# Tuning a helical minibinder against a Pedobacter DUF3347 protein

The binder covered a surface with a protruding, partly hydrophobic loop at its center, flanked by a mostly polar helix, a second loop and some short strands. That surface belongs to a DUF3347 domain-containing protein from Pedobacter. Every structure here, and every gain, loss or lack of change, is a computational estimate rather than a measurement.

Target sequence: MKKILFVAFLFATQMVSAQDKSVKSGALNAYLQLKDQLVVSDSLAAKVSSAQLSKLLKDMPVKANHPDTLAKLNSAKAKIVKYAASLSKTGNINLQRQYFEGISAEIWPLVNKTKGSTLYLQRCPMTGVKWLSLSKEIKNPYYPKNMLGCGTVIATSN

Starting binder, 85 residues: DNSDIDRVIARLRRRGATADDVREIIRRLRRRVIRLIRNIIRDFRESGDEEEELIELLIRIIRRILRNHRYHIRRLREYLRELED

Modelled complex:
Amino acid sequence: MKKILFVAFLFATQMVSAQDKSVKSGALNAYLQLKDQLVVSDSLAAKVSSAQLSKLLKDMPVKANHPDTLAKLNSAKAKIVKYAASLSKTGNINLQRQYFEGISAEIWPLVNKTKGSTLYLQRCPMTGVKWLSLSKEIKNPYYPKNMLGCGTVIATSN
Amino acid sequence: DNSDIDRVIARLRRRGATADDVREIIRRLRRRVIRLIRNIIRDFRESGDEEEELIELLIRIIRRILRNHRYHIRRLREYLRELED
């Protein structure tokens, strides 16, 4: 019964952003939910969001003009699907963050040309880890307890 | 990535930073890295997870932090030598 209410809450959130989905995949929304859940160390929610990310991205078509670019994007997609599936199978926050780093390392080229809201590629200089956000504000999902503010914007989508 | 330290050095050039300013930056970075590593180790021990996979993860994280630190320090020392030339 709590699972039904939780699922309904997630669907209501997605309905609020329904117009943005015309230019962005539901996989991007699952990634951003996962990132935010790691910022607050919510390992149970992170499992759910990562399972959704893996499922949605598996079926997402990839388009590119050049066969070499298409091959690279499909390889990146396959890696993310595998990392997200692994993340969804563990409750250990440290392993979740390790898998999330793998996801974040591959996702930028899949989403950086999507029309709609601006995406910010962010990186912590102390550790080299990367993530995406819809906000310029830095909330580090890898070290929120120790270095929540460790990050800079290193690229923007468009 | 390497561009972060390049931006820091460029800002230091524009502000007319002295050799002593650069030495202080190096000291502050070293203290921050030591504190970060100690905090990561403490948090790992407090989780109670002593599985081999998690220990290997901790070691990889520490090695990455130290590698990035060594690179940043090398770039700052190169700039310090320019200032003392």

Binder helix 2 lay against target M126, Y143 and K145 to M147. Helix 3 ran from target N92 past Q98 and E101 to T127, while helix 1 reached R123 and P125. Each trial mutated the current lead, initially this starting design.

## Trial 1: S47K, L57V and R60G

Binder S47 grazed target N94, L57 rested against N94 and Q98, and R60 brushed Q98. The sequence containing all three mutations was predicted to bind about as tightly as the start, and was not kept. K47 reached target I93, V57 retained Q98, and G60 had no lasting contact. These positions seemed tolerant, although gains and losses may have cancelled.

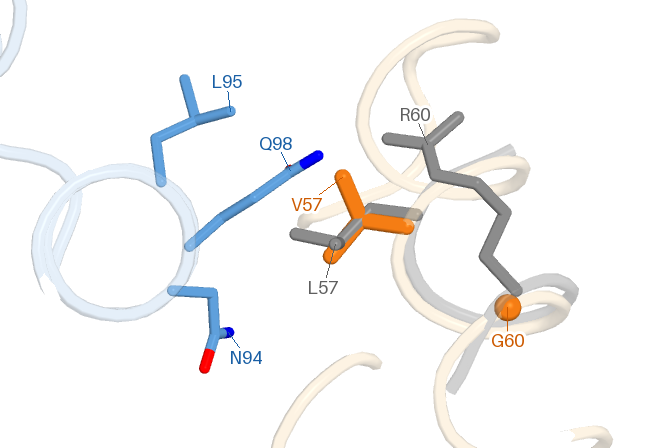
L57V and R60G near target N94, L95 and Q98, with old side chains gray, new ones orange and target residues blue. Here and below, any dashes link polar atoms that lie close in one sampled model; a bond that most other predictions lack is treated as absent in the text.

## Trial 2: D4S and R60L

Binder D4 formed a salt bridge with target R123 and leaned on P125, while R60 only skimmed Q98. The double change hurt predicted binding and was dropped. S4 kept P125 but lost the salt bridge, and L60 found no stable partner. Either mutation could have been responsible.

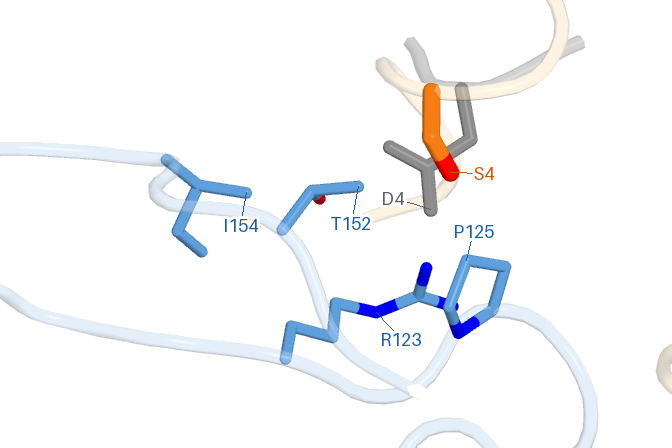
D4S beside target R123, P125, T152 and I154.

## Trial 3: R64F

Binder R64, on helix 3, made a salt bridge with target E101. As a variant of the current lead, R64F was a far weaker binder in the prediction and was discarded. The complex could not be placed reliably. Phenylalanine offers a carboxylate neither charge nor hydrogen bonds, so losing that pairing was the likely cause.

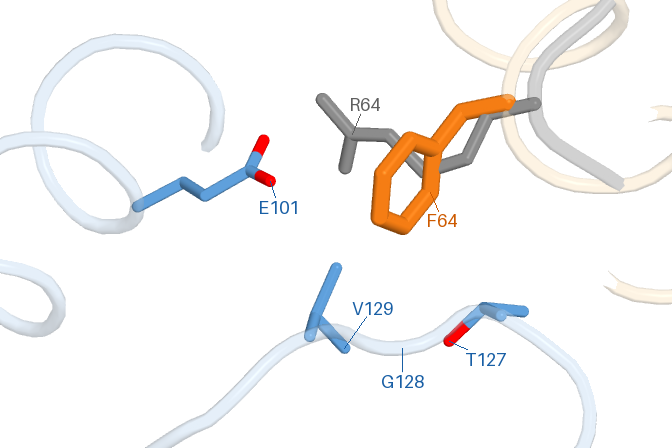
R64F with target E101, T127, G128 and V129.

## Trial 4: R32P and F44V

On binder helix 2, R32 lay against target M126 and F44 just reached N94. For this variant, predicted affinity fell sharply, and the lead stood. No dependable binding mode emerged. Proline probably disrupted the helix, though the smaller valine may also have contributed.

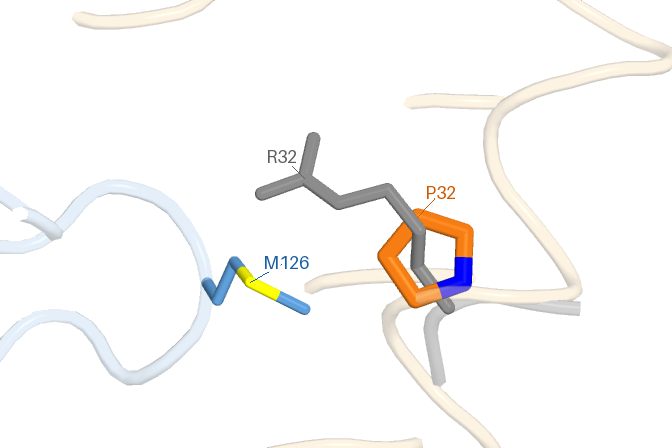
R32P next to target M126.

## Trial 5: L54I, R60L and R64D

Binder L54 nestled against target N92 and L95, R60 grazed Q98, and R64 paired with E101. The sequence containing these mutations was predicted to bind much more loosely and was set aside. Its placement was uncertain. An aspartate facing E101 would turn attraction into repulsion, which fits trial 3, but the other mutations were not tested apart.

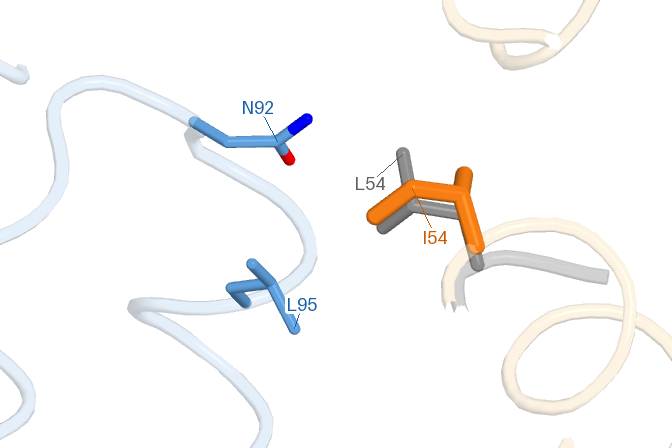
L54I beside target N92 and L95.

## Trial 6: R32M, S47R and L57F

Binder R32 contacted target M126, S47 brushed N94, and L57 sat against N94 and Q98. The combined change hurt predicted binding and was not retained. The modelled complex was too uncertain for contacts to explain the loss. Crowding by the phenylalanine ring was one possibility.

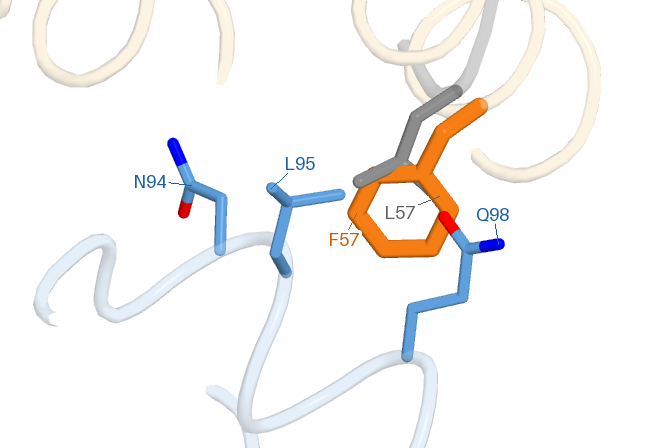
L57F near target N94, L95 and Q98.

## Trial 7: F44W

Binder F44, on helix 2, made only glancing contact with target N94. F44W was predicted to be a stronger binder and became the current lead. W44 settled against N94, binder D49 gained a hydrogen bond to that same asparagine, and binder I61 met target Y143. The larger indole probably spanned a gap that phenylalanine had left open.

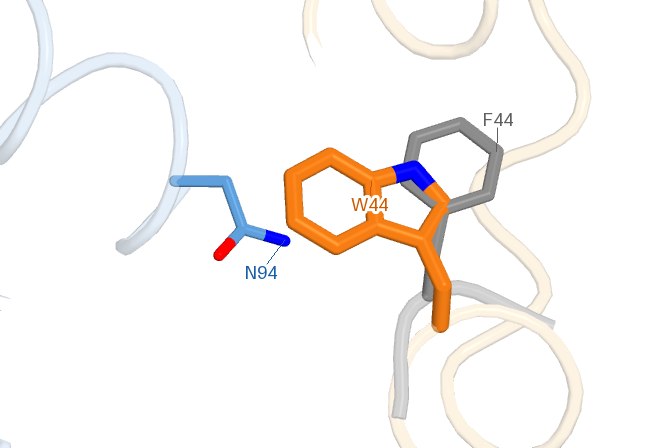
F44W beside target N94.

## Trial 8: W44Y

Binder W44 now rested on target N94. For the W44Y variant, computed affinity fell, so tryptophan stayed. Y44 held no consistent contact with the target. Together with the phenylalanine result, this suggested that the site needed the breadth of a fused ring.

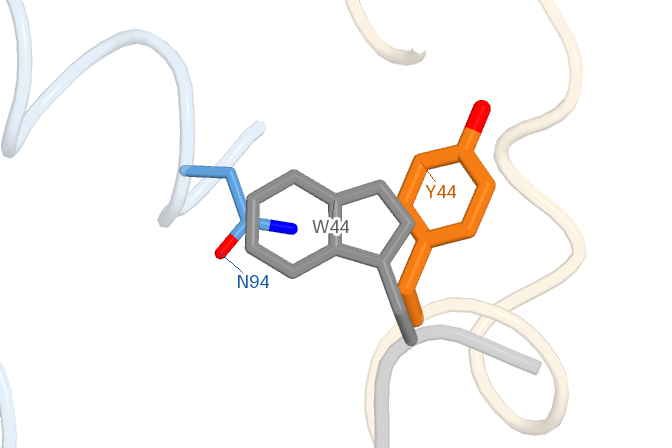
W44Y next to target N94.

## Trial 9: I40V, R60E and I61M

Binder I40 and I61 both leaned on target Y143, while R60 skimmed Q98. The sequence containing the three mutations was expected to bind far more loosely and was rejected. It gave no trustworthy arrangement of the complex. Altering both isoleucines may have spoiled the fit around the tyrosine, although the charge reversal at 60 could also have mattered.

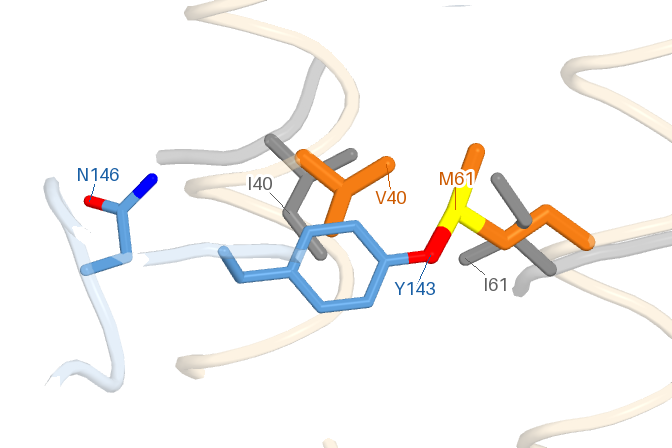
I40V and I61M near target Y143 and N146.

## Trial 10: N39Y and I61V

In the current lead, binder N39 lightly touched target N146, and I61 lay against Y143. The paired change hurt predicted binding and was left behind. Y39 made fuller contact with N146, but V61 drew back from Y143, and binder D43 lost its hydrogen bond to N146 and its packing against K145. The bulky tyrosine may have displaced those polar contacts, though its effect was not isolated.

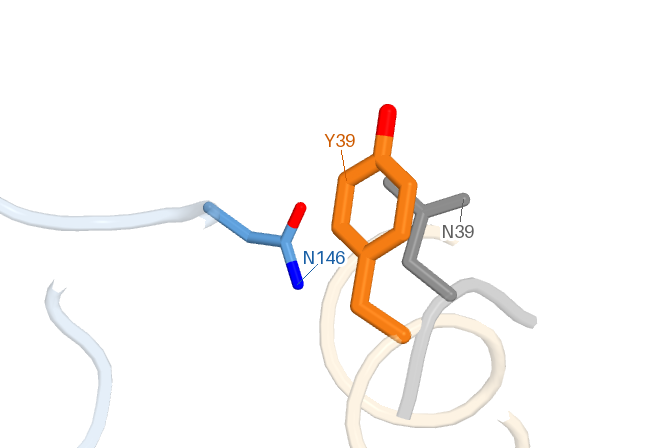
N39Y beside target N146.

## Trial 11: D4E and L36F

Binder D4 engaged target R123 and P125, and L36, on helix 2, lay against M126 and M147. The double mutant was predicted to be a much stronger binder and took over as lead. E4 kept the salt bridge and reached target T152. F36 held both methionines and added Y143 and N146, while binder I61 lost Y143. The ring plausibly filled the space between the two target loops, but the longer acid may have shared the credit.

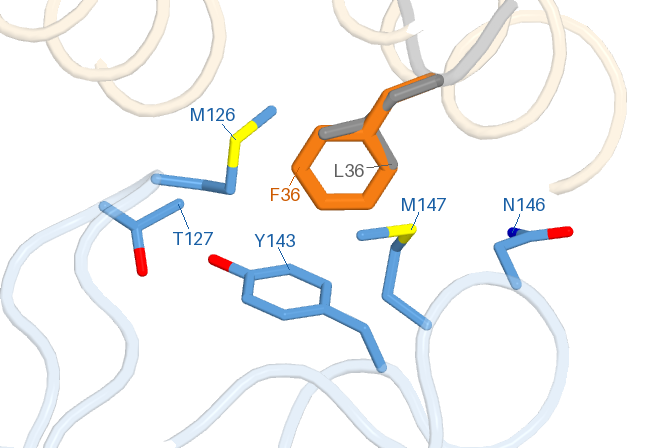
L36F among target M126, T127, Y143, N146 and M147.

## Trial 12: R32I, V33T and S47Q

By now binder R32 only grazed target M147, V33 rested on M126, and S47 brushed N94. For the triple variant, predicted affinity rose, and all three mutations were carried forward. I32 took up contact with M126 as T33 eased away, and Q47 lightly touched I93 and N94. Isoleucine is a natural partner for methionine, which may explain the gain, though no mutation was tested alone.

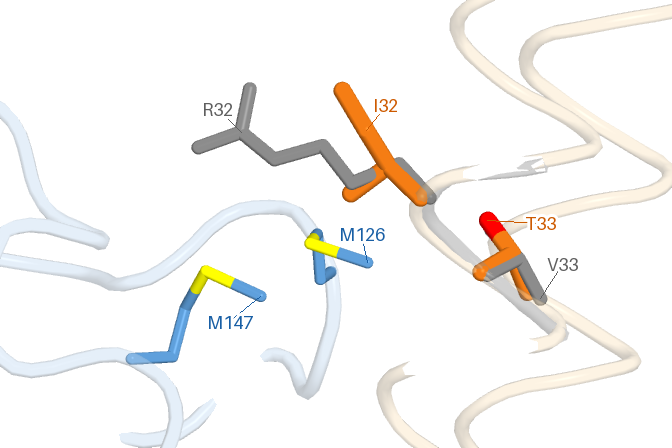
R32I and V33T near target M126 and M147.

## Trial 13: D49N

Binder D49, in the loop between helices 2 and 3, hydrogen-bonded to target N92 and N94. The sequence containing D49N bound with essentially unchanged tightness in the prediction, and the lead stayed. N49 kept the bond to N92, while binder Q47 picked up N94. Hydrogen bonding apparently mattered more here than charge.

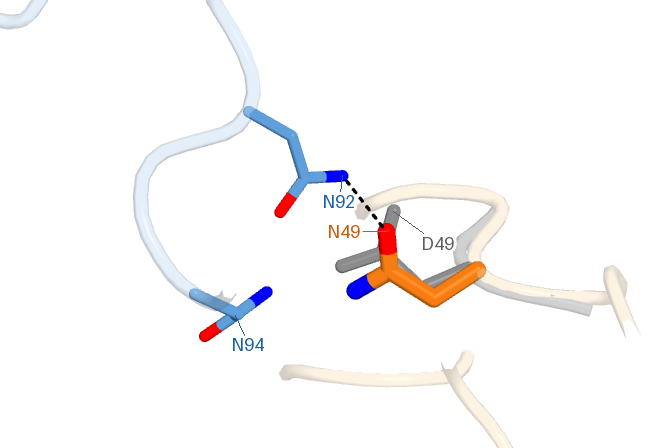
D49N with target N92 and N94.

## Trial 14: N2L

Binder N2, near the amino terminus, hydrogen-bonded to target R123. The N2L change was neutral for predicted binding and was not adopted. L2 made no persistent contact, suggesting that this peripheral bond contributed little.

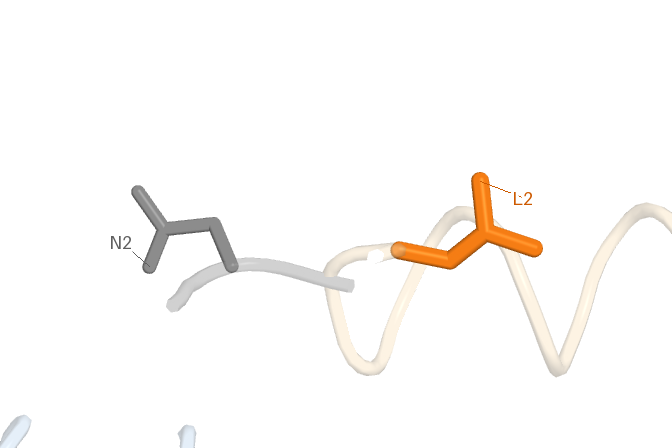
N2L, with the old binder laid onto the new pose and no target residue close enough to draw.

## Trial 15: E4Y, L57I and N68S

Binder E4 paired with target R123 and touched P125 and T152, L57 met Q98, and N68 lay against M126, hydrogen-bonding to its backbone. The triple mutant was predicted to be about as effective a binder as the lead, which remained in place. Y4 lost the salt bridge but kept the packing, while I57 and S68 preserved their predecessors' contacts. Serine seemed sufficient for the backbone bond.

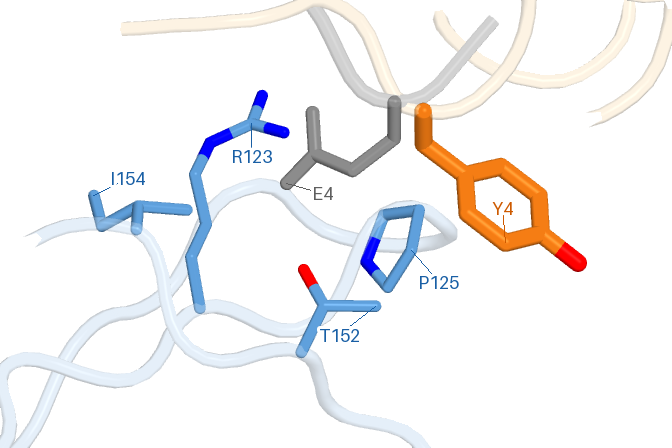
E4Y near target R123, P125, T152 and I154.

## Trial 16: E4A

Binder E4 still bridged to target R123 and lay against P125 and T152. For the E4A variant, computed affinity stayed level, and glutamate was retained. A4 touched only P125. The salt bridge thus looked dispensable in this lead, pointing to F36 as the likelier source of the gain in trial 11.

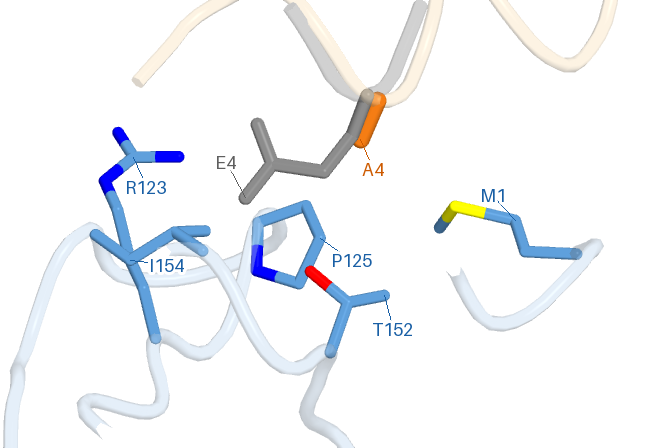
E4A with target R123, P125, T152 and I154.

## Trial 17: E4Q, T33I and N39Q

Binder E4 contacted target R123, P125 and T152, T33 skimmed M126, and N39 sat against N146. The sequence containing these mutations was predicted to bind far more loosely and was not kept. Q4 hydrogen-bonded to R123 and T152, I33 pressed against M126, and Q39 still met N146. However, binder I32 lost M126 and F36 lost T127. Since position 4 had tolerated alanine, the larger residues at 33 or 39 more likely unsettled helix 2.

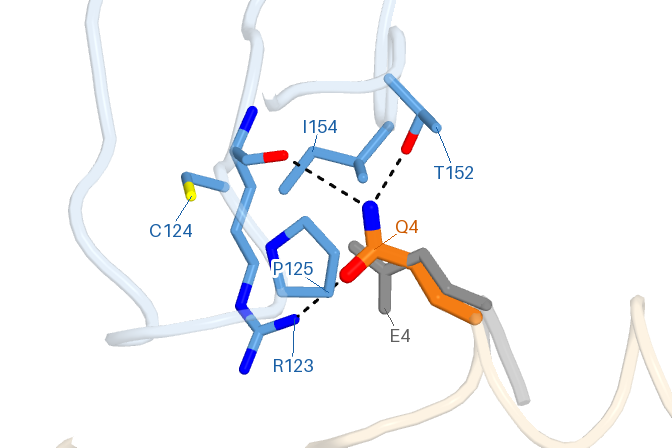
E4Q beside target R123, C124, P125, T152 and I154.

## What the target wants from a binder

The best design came from trial 12 and carried D4E, R32I, V33T, L36F, F44W and S47Q. Its modelled interface was confident, and its predicted binding was far better than the start's.

Final binder: DNSEIDRVIARLRRRGATADDVREIIRRLRRITIRFIRNIIRDWREQGDEEEELIELLIRIIRRILRNHRYHIRRLREYLRELED

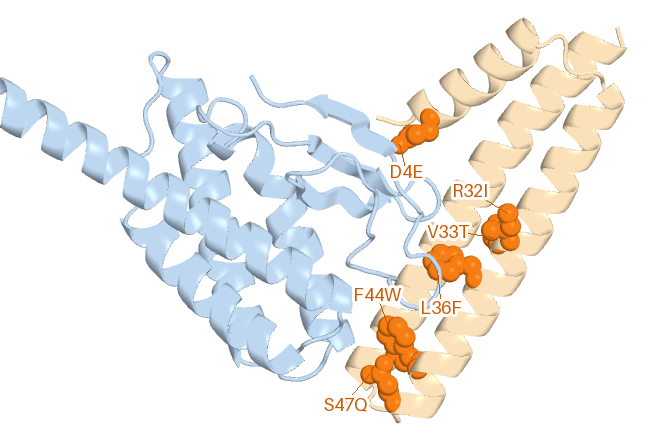
The whole final complex, with the target pale blue, the binder pale orange and side chains that differ from the start as orange spheres.

The predictions favored a hydrophobic center on binder helix 2: phenylalanine at 36 between target M126, Y143 and M147, with isoleucines at 32 and 40 against M126 and Y143, respectively. Single mutations gave the clearest support to tryptophan at 44 against target N94 and arginine at 64 opposite target E101.

Around these, the favored design kept binder D43 against target K145 and N146, L54 against L95, and hydrogen-bonding side chains at 49 and 68. Binder positions 2 and 4 were forgiving in the improved lead.

The predictions argued against smaller rings at 44 and against losing the positive charge at 64. More tentatively, because these mutations came in groups, they disfavored proline in helix 2, extra bulk at 33 or 39, and altering the isoleucines at 40 and 61.